Designing a minibinder against a Roadblock/LAMTOR2 domain-containing protein

The target is a Roadblock/LAMTOR2 domain-containing protein from a marine sediment metagenome.

Target sequence: MDGDRFGGLSSAILMTARSAMNSLFGENINEIIVRGETGYFIVSNAGRFVLVGAGTIIQTMMKTVKVFRIAANKIREILSRV

Starting binder sequence: SDDDPNVLILAIEFDDDAEEALENGKAPFPDDEDDGVTVRIRREDGKVTLTVIAEGPDEDEAVRLMEEVLEKFYEALEEAAEEEQ

Backbone model:
């Protein structure tokens, strides 16, 4: 249940954020961080892959952001060799 | 309850072209479930979503489990890329 809604919701948010970043700065988006009171989710651009993460402990949010940022960079690097 | 304290979810979305590359490398990552890690695969009209749920007794362990899953994913992706060469 949650996985299905999570994927669809994250895609809509990514499209809107990409449009906004392009309109404001002429850039592609690198990552989106959405923080609530008891949870957060992160969308990271990994080229042909999109990483969408979610967690429930705000105190570790920045660790998770770093993990997914590194993952997105690594995936882009690996795929550039192909 | 199912909403025990430390769930970290990762969804990786890719298209048919990326899936083809991964199949050539025989990624071990999607096959196995381990301590506190659940992997689901969904396919819809040219999109594949790989969802990883890491669950630990605290936030540091959920993050560590996710890092382990990601390391296996990198290894599988690198193997797929090497076989394309």
């Amino acid at each position: 249940m949650d996985g299905d809604r999570f994927g669809g919701l994250s895609s809509a948010i990514l499209m809107t954020a990409r449009s906004a970043m392009n309109s404001l700065f002429g850039e592609n988006i690198n990552e989106i961080i959405v923080r609530g009171e008891t949870g957060y989710f992160i969308v990271s651009n990994a080229g042909r892959f999109v990483l969408v993460g979610a967690g429930t402990i705000i105190q570790t949010m920045m660790k998770t952001v770093k993990v997914f940022r590194i993952a997105a960079n690594k995936i882009r690097e690996i795929l550039s060799r192909v | 309850s199912d909403d025990d304290p430390n769930v970290l979810i990762l969804a990786i979305e890719f298209d048919d072209d990326a899936e083809e590359a991964l199949e050539n490398g025989k990624a071990p990552f999607p096959d196995d479930e381990d301590d506190g890690v659940t992997v689901r695969i969904r396919r819809e009209d040219g999109k594949v979503t790989l969802t990883v749920i890491a669950e630990g007794p605290d936030e540091d362990e959920a993050v560590r489990l996710m890092e382990e899953v990601l390391e296996k994913f990198y290894e599988a992706l690198e193997e797929a890329a090497e076989e394309e060469q």

All structures and binding effects described here are computed predictions, not experimental findings.

The first design changed I to V at binder position 9, in the first strand. Against the parent, meaning the best design so far, predicted affinity stayed at baseline. Both residues made a backbone hydrogen bond with target A54, which probably explains the tolerance, and valine added a contact with target M1.

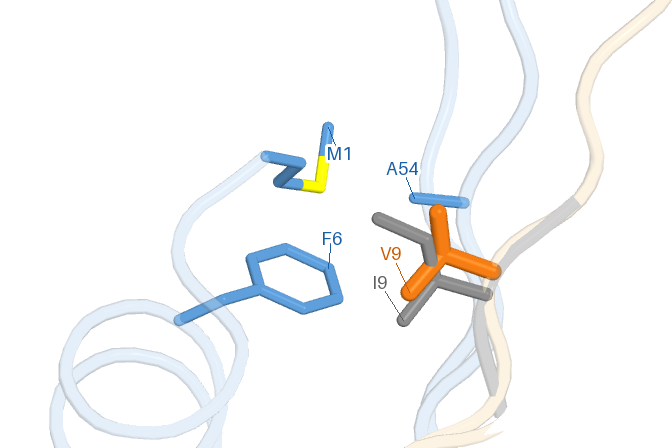
I to V at position 9 near target M1, F6 and A54, with the old side chain gray, the new one orange and target residues blue. Only one of the repeated predictions is pictured each time, with dashes for its possible hydrogen bonds; a bond that most other predictions lack is treated as absent in the text.

After Y to F at position 74, in the binder's second helix, predicted affinity was essentially unchanged. Phenylalanine kept tyrosine's contacts with target A71, K74 and I75 and also reached I78. The hydroxyl appeared dispensable.

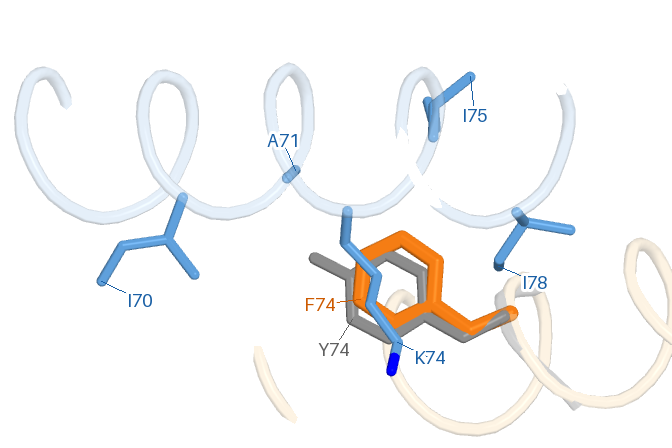
Y to F at position 74, with target A71, K74, I75 and I78.

With F to Q at neighboring position 73, modelled binding was weaker than in the parent. Phenylalanine had rested against target F49 and I75, whereas the variant had no reliable binding arrangement. A polar amide was probably a poor substitute for a ring on this hydrophobic patch.

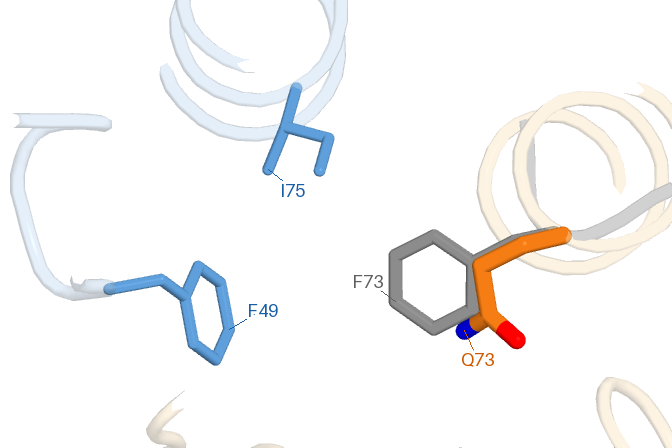
F to Q at position 73, with target F49 and I75.

The next design combined I to M at position 9, E to F at 13, D to N at 15 and L to H at 70. Its predicted binding was far inferior, and its placement was uncertain. In the parent, D15 formed a salt bridge with target R48, and L70 lay against target F68 and A71. Removing that charge or making position 70 polar could have hurt, but no change was isolated.

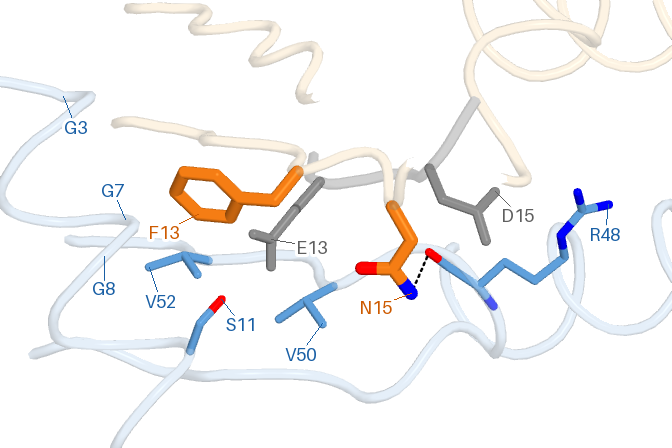
E to F at position 13 and D to N at 15, with target S11, R48, V50 and V52.

N to K at position 6, in the first strand, was expected to leave affinity intact. Both side chains touched target I57. A hydrogen bond appeared elsewhere, between binder K47 and target S11, without evident benefit.

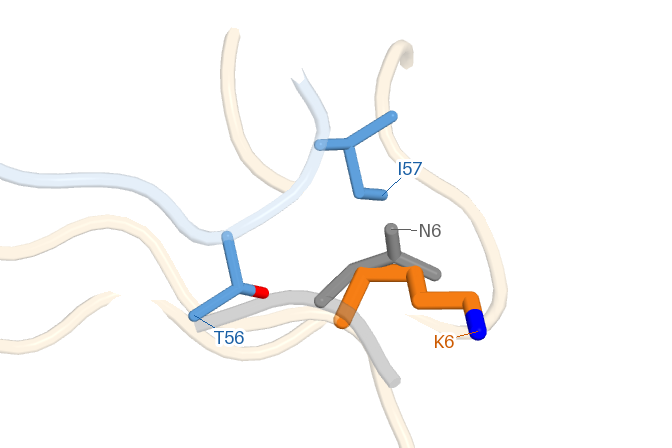
N to K at position 6, with target T56 and I57.

A to W at position 18, in the first helix, pushed predicted binding sharply upward. Alanine had reached only target F49, while tryptophan spanned R48, F49 and L79. Its broad ring probably buried hydrophobic surface that a methyl group left exposed, outweighing the contact lost between binder I12 and target F49. This design became the parent.

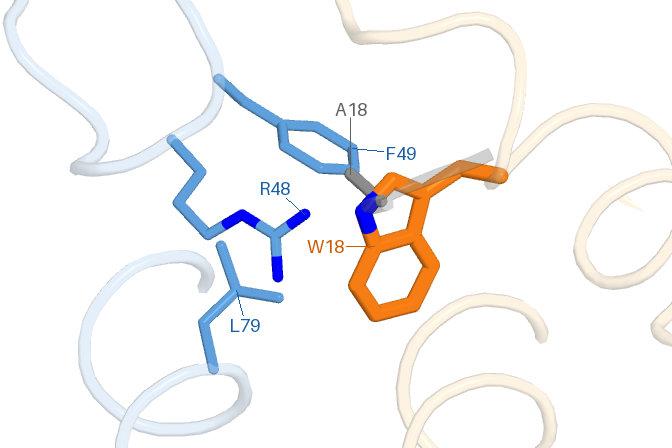
A to W at position 18, with target R48, F49 and L79.

With the new parent as the baseline, L to R at position 22, R to L at 40, D to S at 60 and Y to L at 74 together lowered predicted affinity. Position 22 lost its contact with target F49, and position 60 its salt bridge with target K63. Binder L40 reached target G3, and L74 lay against target A71, K74 and I75. The binder also shifted, losing the backbone bond to target A54 and bringing its K47 near the like-charged target R18. The cost could not be assigned to one change, and the parent was retained.

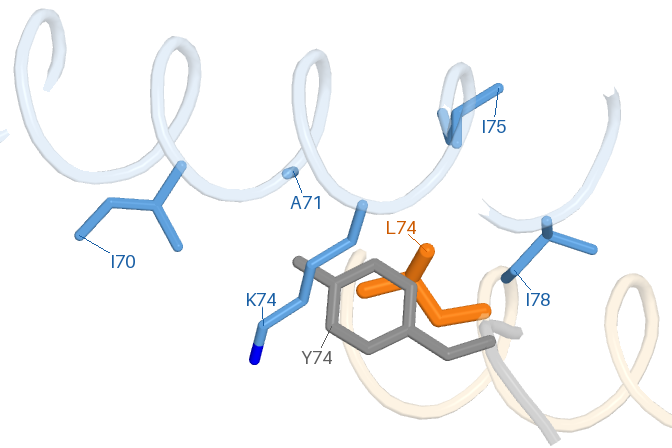
Y to L at position 74, with target A71, K74, I75 and I78.

After L to M at position 8, F to Y at 73, L to V at 77 and E to G at 84, predicted affinity was greatly reduced. Binder M8 added target V67 to its T64 contact, and G84 gave up only a marginal contact. However, Y73 no longer held target F49 and I75, and V77 merely grazed I78 and L79, where leucine had engaged all four. Binder W18 also lost target F49. The combination seemed to loosen the whole hydrophobic cluster.

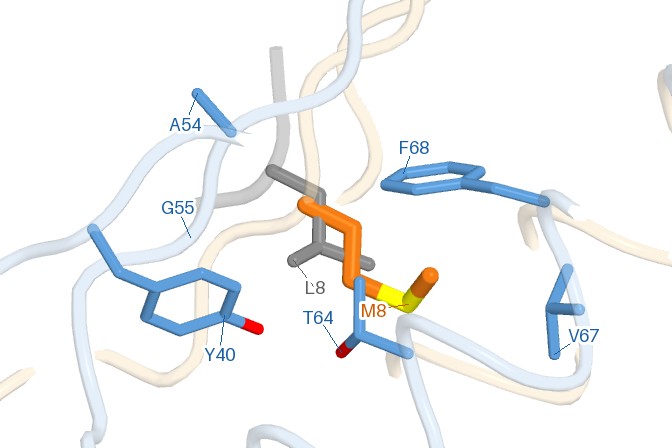
L to M at position 8, with target T64, V67 and F68.

In the design with L to F at position 8, I to V at 9, W to A at 18 and Y to L at 74, modelled binding was far weaker, with no dependable structure for the complex. Reversing the tryptophan gain was a likely contributor. Yet the starting binder had docked with alanine there, so the other changes probably mattered too.

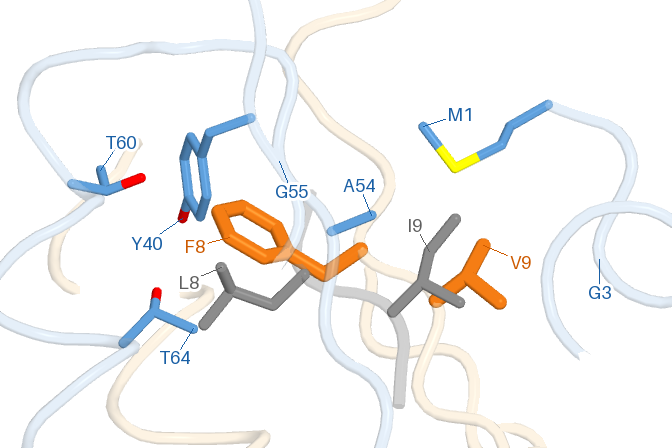
I to V at position 9 and L to F at 8, with target M1, Y40, A54 and T64.

When E to F at position 13 was tested alone, its predicted binding was indistinguishable from the parent's. The first strand kept its backbone hydrogen bond with target V50, and the ring added contacts with V50 and V52. As at position 9, backbone pairing seemed to matter more than the side chain.

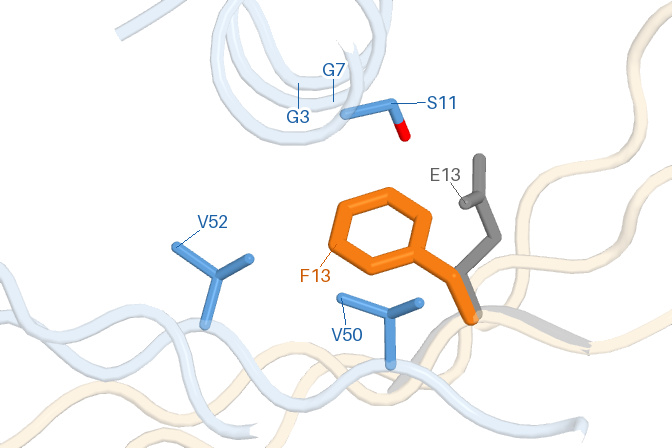
E to F at position 13, with target S11, V50 and V52.

E to P at position 59, in the second helix, was expected to leave affinity about where it was. Glutamate had touched target T60, while proline met target I57. Binder V7 gained hydrogen bonds with target T56, and binder V63 moved from target K63 to T60. The rearrangement brought no clear gain, and the parent stayed.

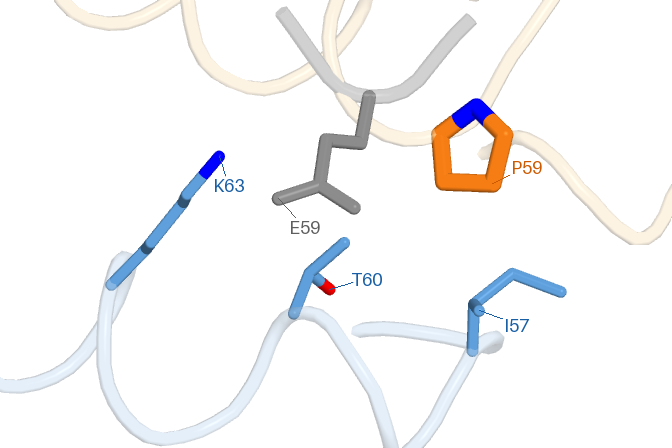
E to P at position 59, with target I57, T60 and K63.

Combining N to G at position 6, V to T at 7, E to P at 59 and E to K at 71 moved predicted binding upward. Binder P59 again met target I57, T7 remained a marginal contact, and G6 and K71 made no lasting ones. Elsewhere, binder V63 gained target T60 and binder L70 gained target F68, while binder L8 lost target T64. These contacts did not clearly explain the improvement, and proline alone had been neutral. All four changes were carried into the new parent.

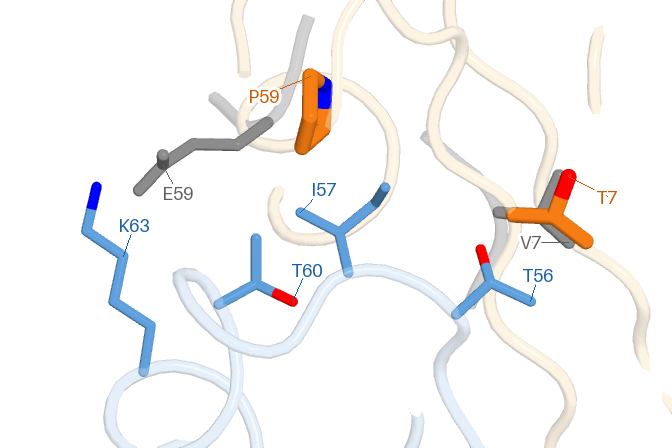
E to P at position 59 and V to T at 7, with target T56, I57, T60 and K63.

Relative to that parent, E to A at position 13, L to V at 70, A to S at 81 and Q to K at 85 lowered predicted affinity. Binder A13 kept the backbone bond but lost glutamate's hydrogen bond to target S11. Binder V70 retained target F68 and A71 but no longer reached L51, which binder I12 also lost. Positions 81 and 85 shed only faint contacts. Poorer coverage of target L51 was a plausible, though unisolated, cause.

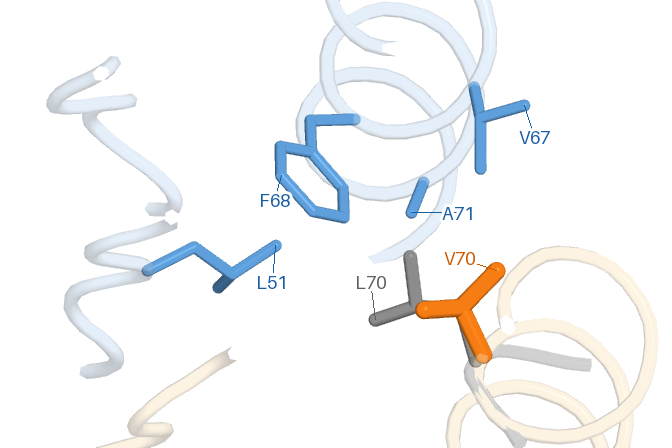
L to V at position 70, with target L51, V67, F68 and A71.

After E to L at position 67, in the second helix, predicted affinity was reduced. Both residues lay against target V67, so the contacts did not explain the decline. A hydrophobic neighbor was not enough to make leucine the better choice.

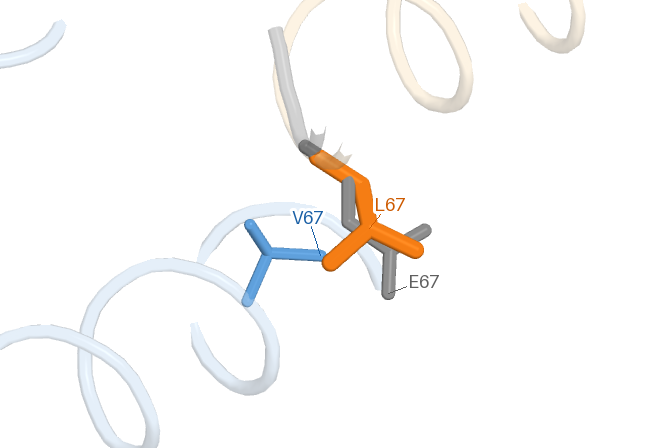
E to L at position 67, with target V67.

With L to Y at position 70, modelled binding was much weaker than in the parent. Tyrosine kept leucine's contacts with target L51, F68 and A71 and added V67, but binder Y74 lost target A71. The larger, hydroxyl-bearing ring probably fitted poorly in a hydrophobic space suited to leucine, despite touching more residues.

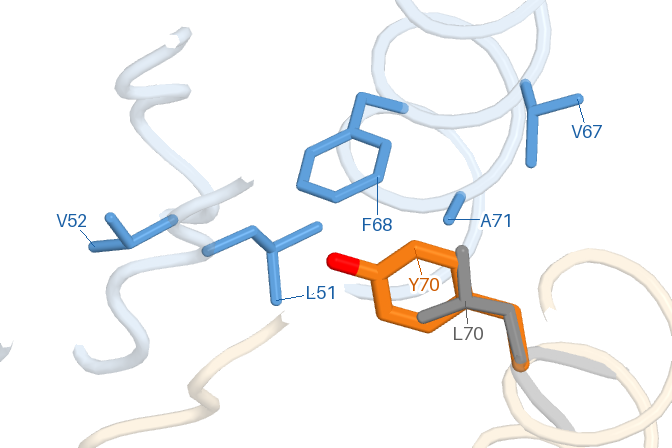
L to Y at position 70, with target L51, V67, F68 and A71.

A design with L to F at position 10, I to M at 12, W to Q at 18 and P to T at 59 had far inferior predicted binding and could not be placed reliably. In the parent, these positions had covered target F68, L51, F49 with L79, and I57, respectively. Several hydrophobic contacts were disturbed at once, so their individual costs remained unknown.

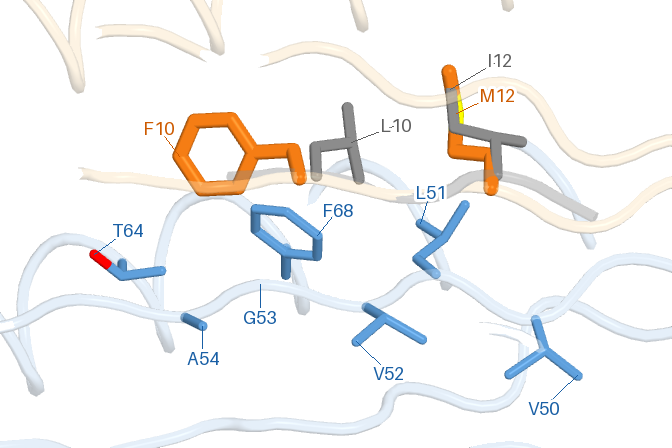
L to F at position 10 and I to M at 12, with target L51, V52, T64 and F68.

The best design overall carried A to W at position 18, together with N to G at 6, V to T at 7, E to P at 59 and E to K at 71. It was predicted to bind far better than the starting binder, with a confidently modelled interface.

Final binder sequence: SDDDPGTLILAIEFDDDWEEALENGKAPFPDDEDDGVTVRIRREDGKVTLTVIAEGPDPDEAVRLMEEVLKKFYEALEEAAEEEQ

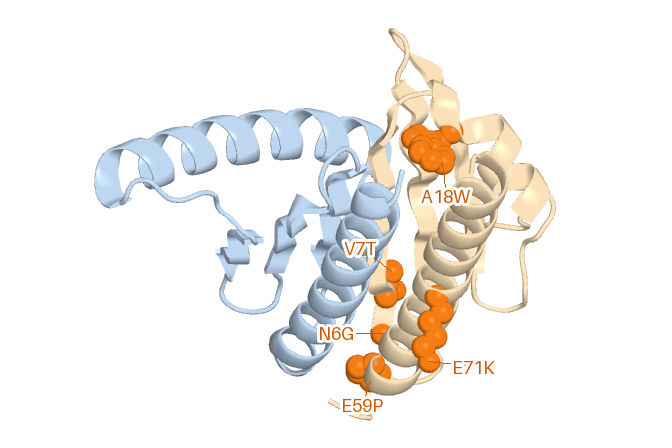
The final complex, with the target pale blue, the binder pale orange and side chains that differ from the start as orange spheres.

For this target, the predictions favor a binder that pairs a strand with the target's own and covers the adjoining hydrophobic surface. Binder positions 9, 11 and 13 supply backbone bonds to target A54, V52 and V50, with some side-chain freedom at 9 and 13. Between them, binder L10 and I12 cover target F68 and L51.

Around target F49, I75 and L79, the predictions favor large hydrophobic side chains: tryptophan at binder position 18, the clearest single gain, and phenylalanine at 73, alongside F14 and L77. Position 70 suits leucine, while 74 accepts tyrosine or phenylalanine. Binder D15, D60 and E78 form salt bridges with target R48, K63 and R81, though their separate value was not tested.

The predictions argue against glutamine at binder position 73, tyrosine at 70 and leucine at 67, and more tentatively against shrinking 70 or 77. Extra contacts alone often brought no predicted gain, so they are no substitute for a side chain that fits its site.